# Redesigning an antibody Fv against barstar: a residue-by-residue notebook

The target is barstar.

Target sequence: MTNGSVPFKQVAIDASEIRDWPSFHAVFAKAFGFPDFYGRNMDAWIDSMTDLDDPSAGMSKVHSPPDGIVLVKVLNAKAFSKRCPEQYRALNDCSAFVNWRRLEQGSAPVLALSYHE

Starting antibody Fv, each chain numbered sequentially: VH: DVQLQESGPSLVKPSQTLSLTCSVTGDVKKVYGASWIRKFPGNRLEYMGFVLYGGTSGYNPSLKSRISITRDTSKNQYYLDLNSVTTEDTATYYCANRRLTYWGQGTLVTVSA VL: DIVLTQSPATLSVTPGNSVSLSCRASQSVGAYLHWYQQKSHESPRLLIKYASKRLSGIPSRFSGSGSGTDFTLSINSVETEDFGMYFCQQVYIFPSTFGGGTKLEIK

The two are predicted to dock like this:
């Protein structure tokens, strides 16, 4: 029994490199290829993630496939959640908000998180 | 269940600034940022630029020195300013959501001396 | 900028017949191409996203195909409400660009 019909792109986030808000944004900006004008706050993060299915938006170099998702593999997640509870909570909450905002616009969800200890 | 509506002058003189407002009503949560598109006489469409809900904007390079797109989230309004217009800026101007699934009805702006 | 060339510029058809509209890109855009309809005195309406994905509420007589540089919008059994302008749009590279349009008119 499988559910492999949803196309996806994987992105690995080594959360051991995240120690504070500046490193959170640096790690994500590098992994996703956010542009130089990326605002390095969670409003900017939400905006960048909301358009992952539109390469012409210019907000990211990583894109979901059409009708697909980006699977964010968060490595070292257990230590990250204890070390950086604020950033961990924001990652969870803002990922859910991106998907909710897309659903409100009649679009499919675009993000999934996979936590790896 | 969401409506976008352009407003502003229908006639602008050359060298002036064209200023338009996009007002969002109804289910405003369906619009998280806006795009401006114009349609020239002869049916050519041009993507002018966008502003995201968080305030980040991006502009078509052909317009970058003349264009500003901004927003006021408390009013659910998005704004287009186009400086130093010429008769070649005569077009119907549309605002739309970021995904171009909701469009305003458009407003014709004529640039004429 | 990526140039999209639509052909024919005008297509005359009797209701009930089927038509195909062409969009050709100056470079590959993969599947990142959308189709819009614009009727007289109306704003554009998104029909097809990602070359072939029809939006909810769009009649099944509309379909899209193609990838890379060559794309087709097909309308099986054209109805009177289908007459108007049709535009393709690439969403692969900023700035997004549109084709010049095909006018679908009654024969």
């Amino acid at each position: 029994m499988t559910n492999g019909s949803v196309p996806f792109k994987q992105v690995a986030i080594d959360a051991s490199e995240i120690r504070d808000w500046p490193s959170f944004h640096a790690v994500f900006a590098k992994a996703f290829g956010f542009p130089d004008f990326y605002g390095r706050n969670m409003d900017a993060w939400i905006d960048s993630m909301t358009d992952l299915d539109d390469p012409s938006a210019g907000m990211s170099k990583v894109h979901s496939p059409p009708d697909g998702i980006v699977l964010v593999k968060v490595l070292n997640a257990k230590a990250f959640s204890k070390r950086c509870p604020e950033q961990y909570r924001a990652l969870n909450d803002c990922s859910a908000f991106v998907n909710w905002r897309r659903l409100e616009q009649g679009s499919a969800p675009v993000l999934a998180l996979s936590y790896h200890e | 269940d969401v409506q976008l509506q352009e407003s502003g002058p229908s006639l602008v003189k050359p060298s002036q600034t064209l200023s338009l407002t996009c007002s969002v009503t109804g289910d405003v949560k369906k619009v998280y940022g806006a795009s401006w598109i114009r349609k020239f006489p002869g049916n050519r469409l041009e993507y002018m630029g966008f502003v995201l809900y968080g305030g980040t904007s991006g502009y078509n390079p052909s317009l970058k020195s003349r264009i500003s797109i901004t927003r006021d989230t408390s009013k659910n309004q998005y704004y287009l300013d186009l400086n130093s217009v010429t008769t070649e800026d005569t077009a119907t101007y549309y605002c739309a959501n970021r995904r171009l699934t909701y469009w305003g009805q458009g407003t014709l702006v004529t640039v004429s001396a | 900028d990526i140039v999209l060339t639509q052909s024919p510029a005008t297509l005359s058809v009797t209701p009930g017949n089927s038509v195909s509209l062409s969009c050709r890109a100056s470079q590959s855009v993969g599947a990142y191409l959308h189709w819009y309809q614009q009727k007289s005195h109306e704003s554009p309406r998104l029909l097809i996203k990602y070359a072939s994905k029809r939006l909810s509420g769009i009649p099944s007589r509309f379909s899209g195909s193609g990838s890379g540089t060559d794309f087709t919008l097909s309308i099986n059994s054209v109805e009177t409400e289908d007459f108007g302008m049709y535009f393709c749009q690439q969403v692969y590279i900023f700035p997004s660009t549109f084709g010049g349009g095909t006018k679908l008119e009654i024969k």

Nothing here was measured in a laboratory: the structures are computed, and each effect was called from how a structure prediction model scored the interface.

## Trial 1: G54L/K53Y

Heavy-chain G54L and light-chain K53Y were tried together on the starting design, and the pair ranked far worse in predicted binding. Gly54, in CDR-H2, had made a backbone hydrogen bond to the target's Asp47. Lys53, in CDR-L2, had packed against Asp67 and formed a salt bridge with it. The variant gave no reliable pose, so its new contacts are unknown. Tyrosine cannot replace lysine's positive charge beside an aspartate, and leucine is much bulkier than glycine; either may have contributed. The starting design stayed in place.

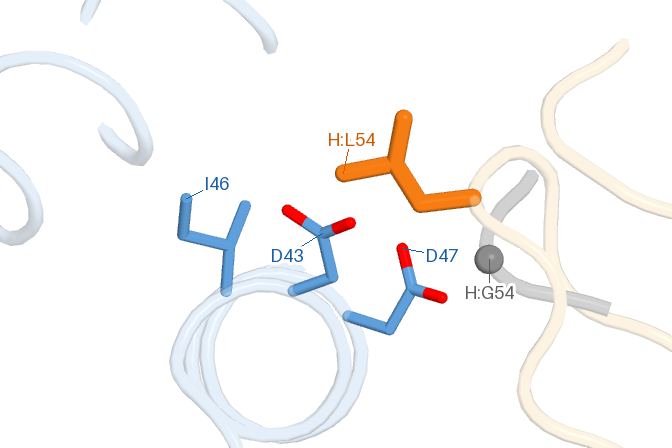
Close-up of heavy-chain G54L near target residues Asp43, Ile46 and Asp47, with the old side chain gray, the new one orange and the target's residues blue. Only one of the repeated predictions is pictured each time, with dashes for its possible hydrogen bonds; only those that persist from model to model count as bonds in the text.

## Trial 2: G54S/R99L

Two heavy-chain replacements, G54S and R99L, were made in the starting design; predicted binding was reduced. Ser54 kept the backbone hydrogen bond to Asp47, and its side chain added another, along with packing on Asp43. Arg99, in CDR-H3, had formed salt bridges with Asp51 and Asp53 and a hydrogen bond to the backbone of Thr50. Leu99 packed on Gln105 instead. A likely reason is that leucine offers no charge to this acidic patch, though the pairing leaves the blame unassigned. The starting design was kept.

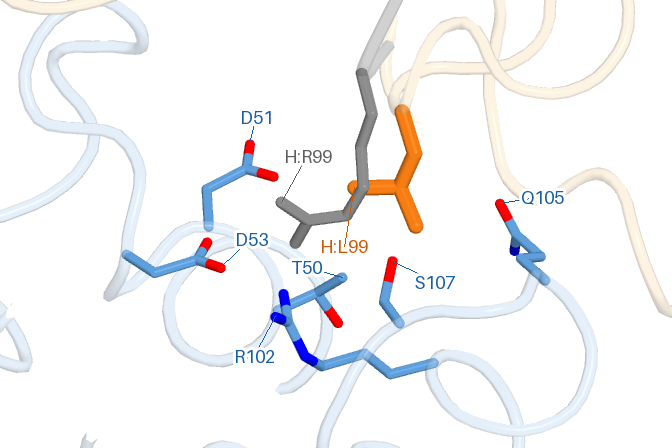
Close-up of heavy-chain R99L with target residues Thr50, Asp51, Asp53, Arg102, Gln105 and Ser107.

## Trial 3: T56F/R98F/R99H

This heavy-chain trio, T56F, R98F and R99H, scored far below the starting design. Thr56, in CDR-H2, had packed on Phe37 of the target. In CDR-H3, Arg98 had formed a salt bridge with Asp51, while Arg99 bridged Asp51 and Asp53. No trustworthy pose came back for the variant. R98F certainly removed a positive charge that had faced an aspartate, which may have hurt, but nothing separates the three effects. The starting design remained the best so far.

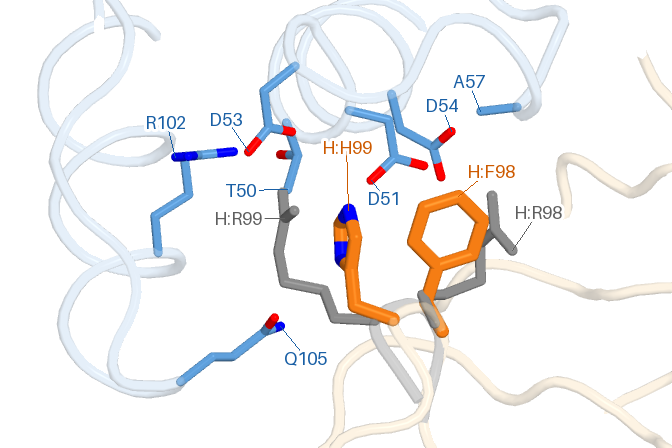
Close-up of heavy-chain R99H and R98F, laid onto the earlier design's pose, with target residues including Asp51, Asp53, Asp54 and Arg102.

## Trial 4: F50V/R99T/Y92M

Heavy-chain F50V and R99T were combined with light-chain Y92M, and the variant was predicted to bind more weakly. Phe50, in CDR-H2, had only grazed Ala57, and Val50 only grazed Met59. Tyr92, in CDR-L3, had brushed Pro55 and Ser56, as did its methionine replacement. The clearest change was at position 99, where threonine held no steady contact in place of arginine's salt bridges. Loss of positive charge near the aspartates is a plausible cause, not an isolated one. The starting design was retained.

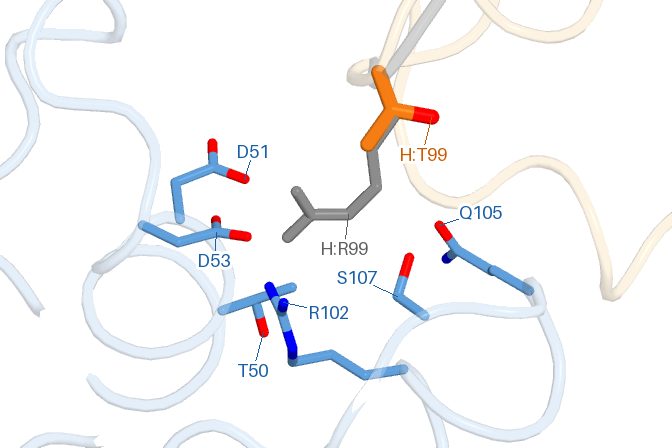
Close-up of heavy-chain R99T with target residues Thr50, Asp51, Asp53, Arg102, Gln105 and Ser107.

## Trial 5: G58N/I93A

Heavy-chain G58N and light-chain I93A went in together. Predicted binding was improved, and the variant became the best design so far. Gly58, in CDR-H2, had made no steady contact; Asn58 packed on Phe37 and its side chain hydrogen-bonded to the backbone of Ala57. Nearby, Phe50 now packed on Ala57 and Met59, and Thr56 gained a backbone hydrogen bond to Asp47. In CDR-L3, position 93 merely grazed Ser56 before and after. The gain plausibly reflects the polar side chain that glycine lacked, but I93A was not tested separately.

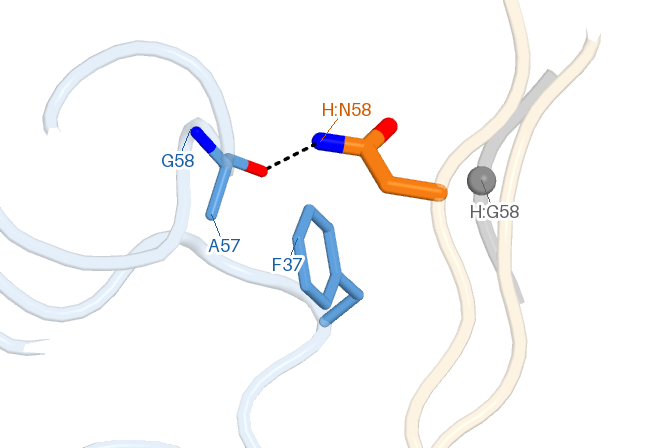
Close-up of heavy-chain G58N with target residues Phe37, Ala57 and Gly58.

## Trial 6: Y32H/F50W/Y92T

On the updated design, heavy-chain Y32H and F50W were joined by light-chain Y92T; the combination ranked worse. Tyr32, in CDR-H1, had packed on Thr50, Arg101 and Gln105 and hydrogen-bonded to Asp51. His32 kept only the packing on Arg101 and Gln105. Trp50 held Met59 but lost Ala57, and Thr56 lost its contacts with Asp47. Position 92 still just grazed Pro55 and Ser56. The larger tryptophan may have disturbed its neighbors, although the trial cannot show this. The design from trial 5 stayed the best so far.

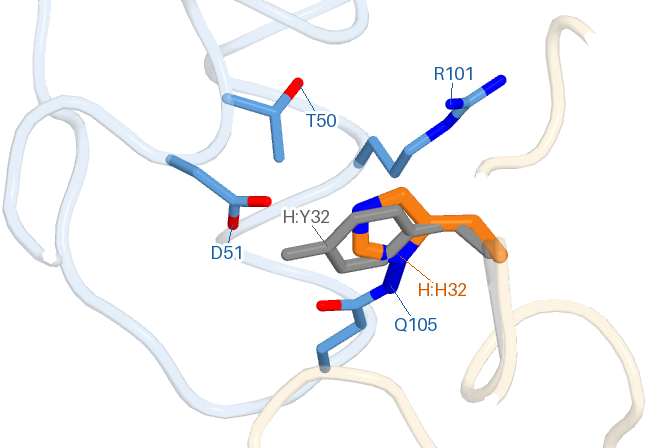
Close-up of heavy-chain Y32H with target residues Thr50, Asp51, Arg101 and Gln105.

## Trial 7: V91Y

Light-chain V91Y, tested alone, was predicted to be neutral. Val91, in CDR-L3, shared a backbone-to-backbone hydrogen bond with Ser56, and Tyr91 preserved it while adding packing on Asp54. Elsewhere, light-chain Tyr32 lost a hydrogen bond to the backbone of Ser64 and its packing on Pro66, and Tyr50 lost a hydrogen bond to the backbone of Asp53. The gain and losses may have offset one another. Valine was kept.

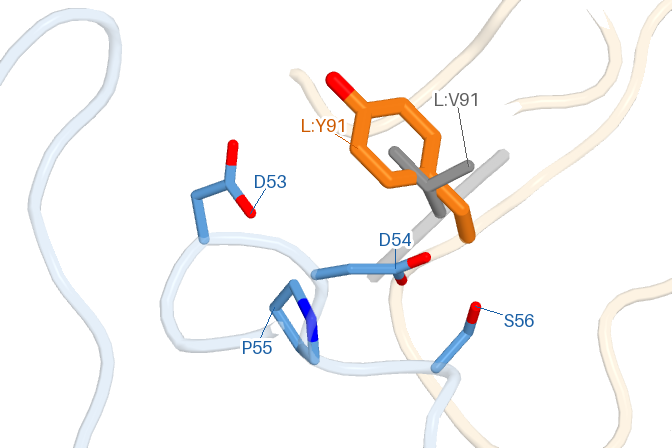
Close-up of light-chain V91Y with target residues Asp53, Asp54, Pro55 and Ser56.

## Trial 8: K29R/Y32Q/K53Q

Heavy-chain K29R and Y32Q, together with light-chain K53Q, were predicted to be beneficial, and all three were carried forward. In CDR-H1, Arg29 still packed on Glu104, though the salt bridge made by Lys29 was no longer seen. Gln32 gave up contacts with Thr50, Asp51 and Gln105, kept Arg101 and gained a hydrogen bond to Glu104. Gln53 exchanged a salt bridge with Asp67 for a hydrogen bond. Heavy-chain Leu52 also gained packing on Asp51. Glutamine's polarity suits the charged pair Arg101 and Glu104, but the credit belongs to the set.

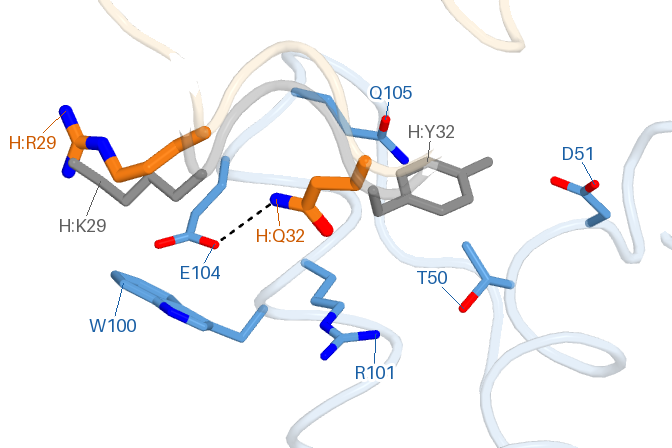
Close-up of heavy-chain Y32Q and K29R with target residues including Asp51, Arg101, Glu104 and Gln105.

## Trial 9: R29Q/Y32D

Heavy-chain R29Q and light-chain Y32D were added to the new best design, and predicted binding was reduced. Gln29 merely grazed Glu104 and Gln105, where Arg29 had packed on Glu104. Light-chain Tyr32, in CDR-L1, had packed on Pro55 and Pro66; Asp32 scarcely reached Pro55. Hydrogen bonds from light-chain Tyr50 to the backbone of Asp53 and from Gln53 to Asp67 also disappeared. A small acid is a poor substitute for an aromatic ring against prolines, which may explain part of the loss. The design from trial 8 was retained.

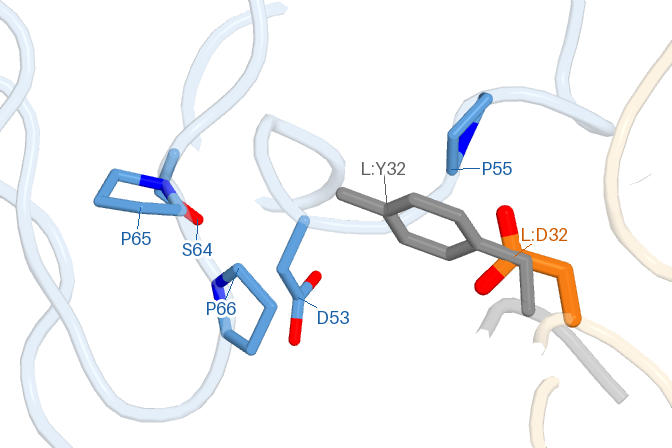
Close-up of light-chain Y32D with target residues Asp53, Pro55, Ser64, Pro65 and Pro66.

## Trial 10: T56Y

A single heavy-chain replacement, T56Y, was predicted to be strongly deleterious. Thr56 had packed on Phe37, Asp47 and Met59, with hydrogen bonds to Asp47 from both its backbone and its side chain. Tyr56 kept Phe37 and Met59 but lost every contact with Asp47. Packing by Phe50 on Met59, Leu52 on Asp51 and Asn58 on Phe37 went too, while light-chain Tyr50 gained a hydrogen bond to Asp53. The likely problem was size: tyrosine is far larger than the threonine that fitted here. Threonine was kept.

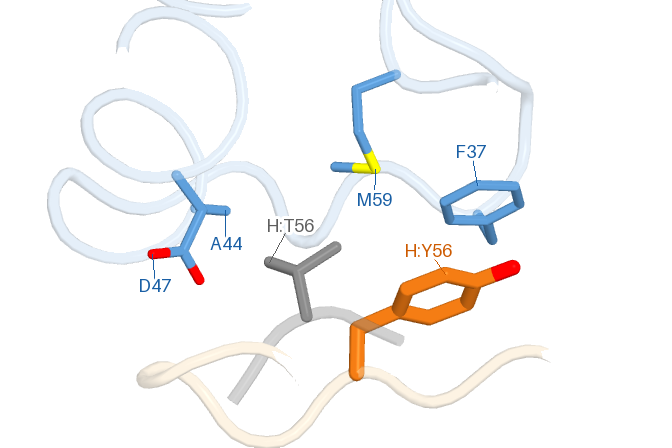
Close-up of heavy-chain T56Y with target residues Phe37, Ala44, Asp47 and Met59.

## Trial 11: R99H

Heavy-chain R99H, now tested alone, left predicted binding unchanged. His99 only brushed Asp53, Arg102, Gln105 and Ser107, so arginine's salt bridges with Asp51 and Asp53 and its hydrogen bond to the backbone of Thr50 were all gone. Arg99 had also sat close to the target's Arg102, a like charge. Relief from that repulsion may have balanced the lost attractions. The best design so far kept arginine.

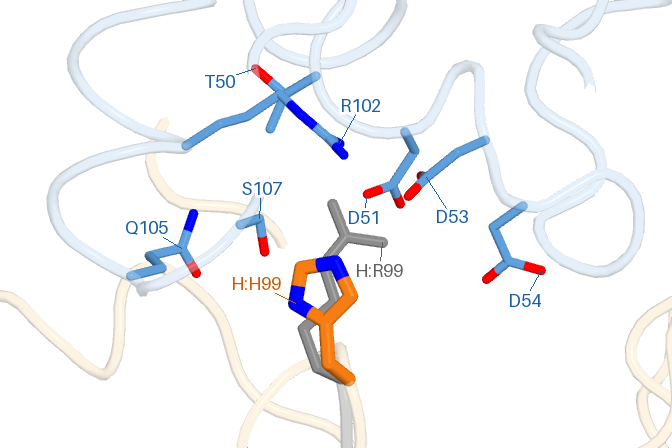
Close-up of heavy-chain R99H with target residues including Asp51, Asp53, Arg102 and Gln105.

## Trial 12: L52R/Y53Q/V91P

Heavy-chain L52R and Y53Q were combined with light-chain V91P, and the variant scored below the best design so far. In CDR-H2, Arg52 gained a salt bridge with Asp51 but lost Leu52's packing on Met59. Gln53 still packed on Arg101, as Tyr53 had. Pro91 lost the backbone-to-backbone hydrogen bond with Ser56, a plausible weakness because proline is poorly suited to such bonding. Hydrogen bonds from light-chain Tyr50 and Gln53 were lost as well. The three effects cannot be separated, and none was kept.

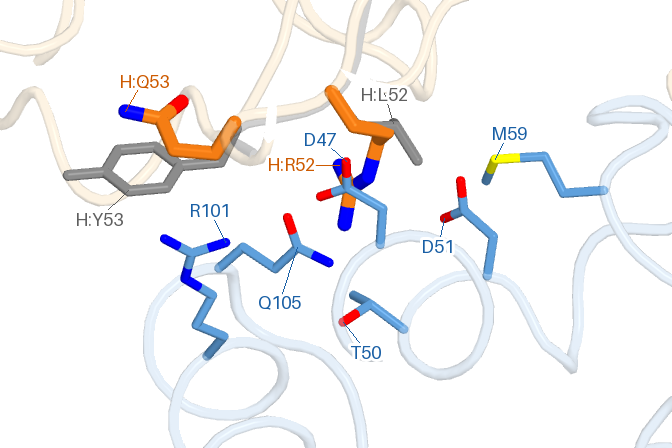
Close-up of heavy-chain L52R and Y53Q with target residues including Asp47, Asp51, Met59 and Arg101.

## Trial 13: T56R/A93P

Heavy-chain T56R with light-chain A93P ranked far worse. Arg56 packed on Phe37 and Met59 but, despite its positive charge, lost all of threonine's contacts with Asp47. Pro93 made no steady contact, while neighboring Tyr92 gained packing on Pro55 and His63. Losses included the Gln32 hydrogen bond to Glu104 and the Asn58 hydrogen bond to the backbone of Ala57. Arginine's bulk may have been the difficulty at 56, though A93P could have contributed. The design from trial 8 stood.

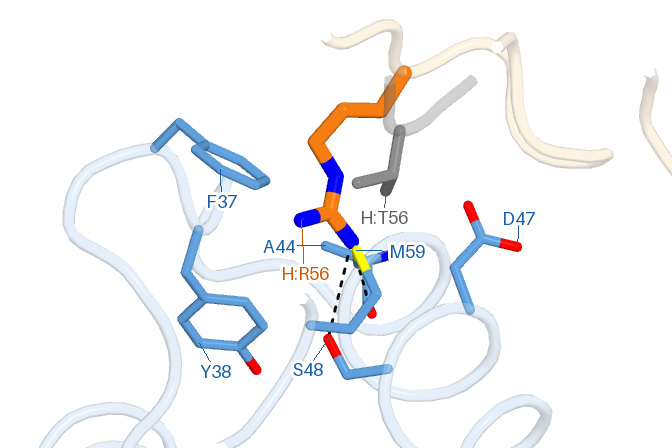
Close-up of heavy-chain T56R with target residues including Phe37, Asp47 and Met59.

## Trial 14: Y92M

On its own, light-chain Y92M made no real difference to predicted binding. Both tyrosine and methionine only grazed Pro55 and Ser56. With so little contact to lose, a change from an aromatic to a flexible nonpolar side chain would be expected to matter little. Tyrosine stayed.

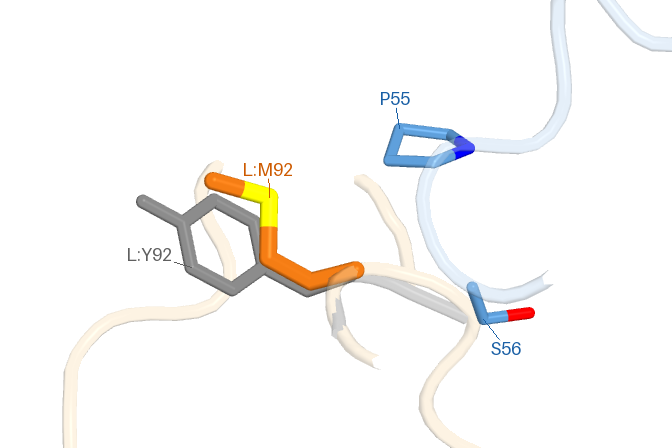
Close-up of light-chain Y92M with target residues Pro55 and Ser56.

## Trial 15: Q53R/Y92F

Two light-chain replacements, Q53R and Y92F, together ranked level with the best design so far. Arg53 packed on Pro66 and Asp67 and formed a salt bridge with Asp67, where Gln53 had made a hydrogen bond. Phe92 grazed Pro55 and Ser56 just as tyrosine had. The added charge pairing brought no predicted gain, and the contacts do not say why. Neither replacement was carried forward.

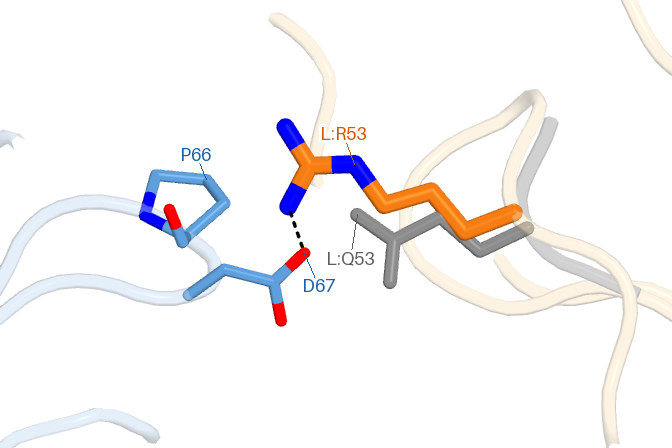
Close-up of light-chain Q53R with target residues Pro66 and Asp67.

## Trial 16: Q32N/S96H

Heavy-chain Q32N and light-chain S96H were tried as a pair and were predicted to bind far more weakly. Asn32 hydrogen-bonded to Arg101 and packed on Gln105 but lost Gln32's hydrogen bond to Glu104. In CDR-L3, position 96 grazed Ser56 either way. Phe50 lost Ala57, Leu52 lost Asp51, and Asn58 lost its hydrogen bond to the backbone of Ala57. Asparagine's shorter side chain may explain the missing Glu104 contact, but not necessarily the whole drop. Glutamine and serine were kept.

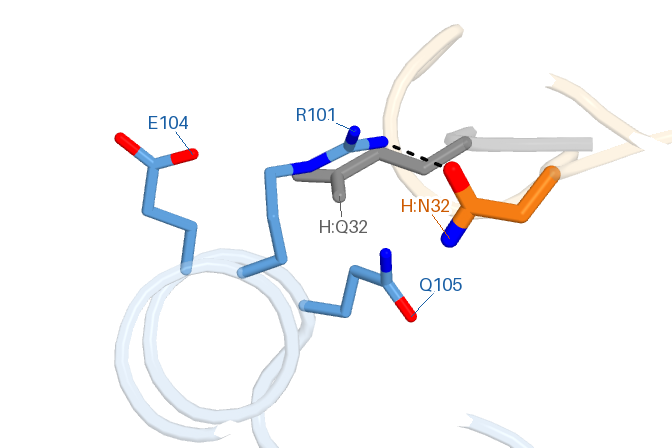
Close-up of heavy-chain Q32N with target residues Arg101, Glu104 and Gln105.

## Trial 17: R99K

Heavy-chain R99K, alone, was predicted to bind more tightly and became the best design so far. The contacts do not readily explain this: Lys99 just touched Ser107, while Arg99 had bridged Asp51 and Asp53 and hydrogen-bonded to the backbone of Thr50. One possibility is that lysine keeps a positive charge near the acidic patch without sitting close to Arg102.

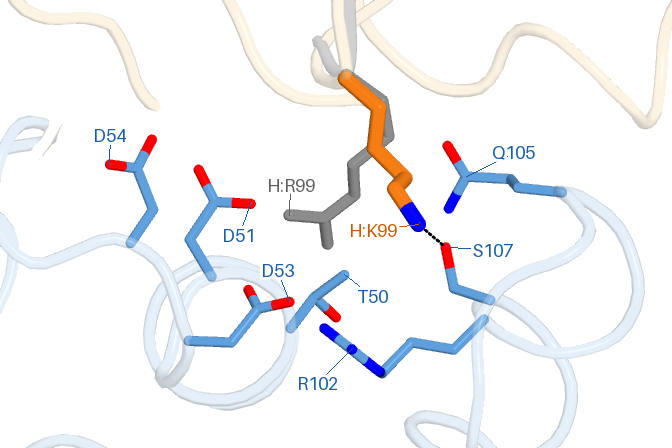
Close-up of heavy-chain R99K with target residues including Asp51, Asp53, Arg102 and Ser107.

## Trial 18: N58R/K99R/Y92N

Heavy-chain N58R and K99R, with light-chain Y92N, ranked far worse than the design carrying Lys99. Arg99 regained its salt bridges with Asp51 and Asp53, and also its closeness to Arg102. Arg58 retained packing on Phe37 and the hydrogen bond to the backbone of Ala57, and Asn92 still only grazed Pro55 and Ser56. Phe50 lost Met59, Leu52 lost Asp51, and Gly55 lost a backbone hydrogen bond to Asp47. Undoing R99K probably accounts for some of the decline; the rest cannot be assigned.

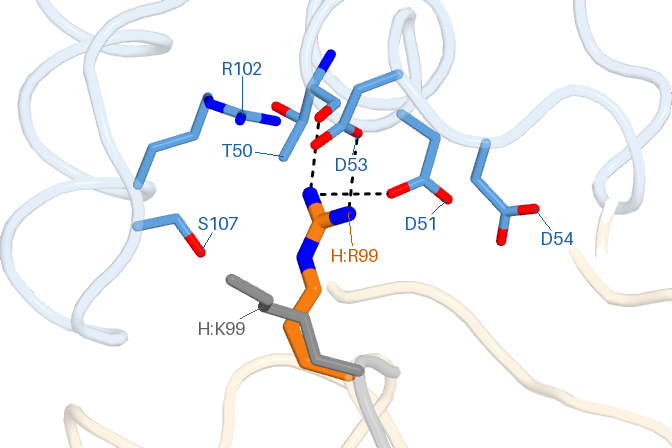
Close-up of heavy-chain K99R with target residues including Asp51, Asp53, Arg102 and Ser107.

## The resulting design

The overall best was the design from trial 17. It carries heavy-chain K29R/Y32Q/G58N/R99K and light-chain K53Q/I93A, and its predicted binding ranked far better than the start. Whether it binds in reality is unknown.

Final design: VH: DVQLQESGPSLVKPSQTLSLTCSVTGDVRKVQGASWIRKFPGNRLEYMGFVLYGGTSNYNPSLKSRISITRDTSKNQYYLDLNSVTTEDTATYYCANRKLTYWGQGTLVTVSA VL: DIVLTQSPATLSVTPGNSVSLSCRASQSVGAYLHWYQQKSHESPRLLIKYASQRLSGIPSRFSGSGSGTDFTLSINSVETEDFGMYFCQQVYAFPSTFGGGTKLEIK

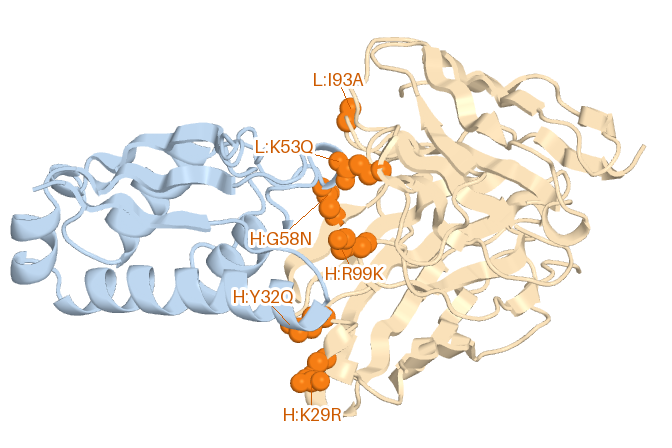
The whole final complex, with barstar pale blue, the binder pale orange and the side chains that differ from the start shown as orange spheres.

## What barstar wants from a binder

The predictions favor a heavy-chain CDR-H2 that fits closely around Phe37, Asp47, Ala57 and Met59. Position 56 is the clearest case: a small, polar threonine reaches Asp47, and tyrosine alone was strongly unfavorable. Phenylalanine and arginine also appeared there in much weaker combinations. Asparagine at 58 suits Phe37 and the backbone of Ala57. Glycine at 54, phenylalanine at 50 and leucine at 52 are best left alone, although their replacements were tested only in groups.

Around the target's Arg101 and Glu104, the best design uses heavy-chain Gln32 and Arg29. Histidine or asparagine at 32, and glutamine at 29, appeared only in weaker combinations. In CDR-H3, Arg98 pairs with acidic residues and is worth keeping, with the caution that its loss was never isolated. At 99, lysine is favored over arginine, and histidine merely matched arginine, so more salt bridges in a model need not mean a better prediction.

On the light chain, an aromatic residue at 32 suits Pro55 and Pro66, and an acid there looks risky. Position 91 should preserve its backbone hydrogen bond with Ser56: tyrosine was tolerated, while proline came with a loss. Position 53 accepts glutamine or arginine facing Asp67. Position 92 tolerates methionine and offers little to gain. Above all, the predictions advise against bulk where a small side chain already fits.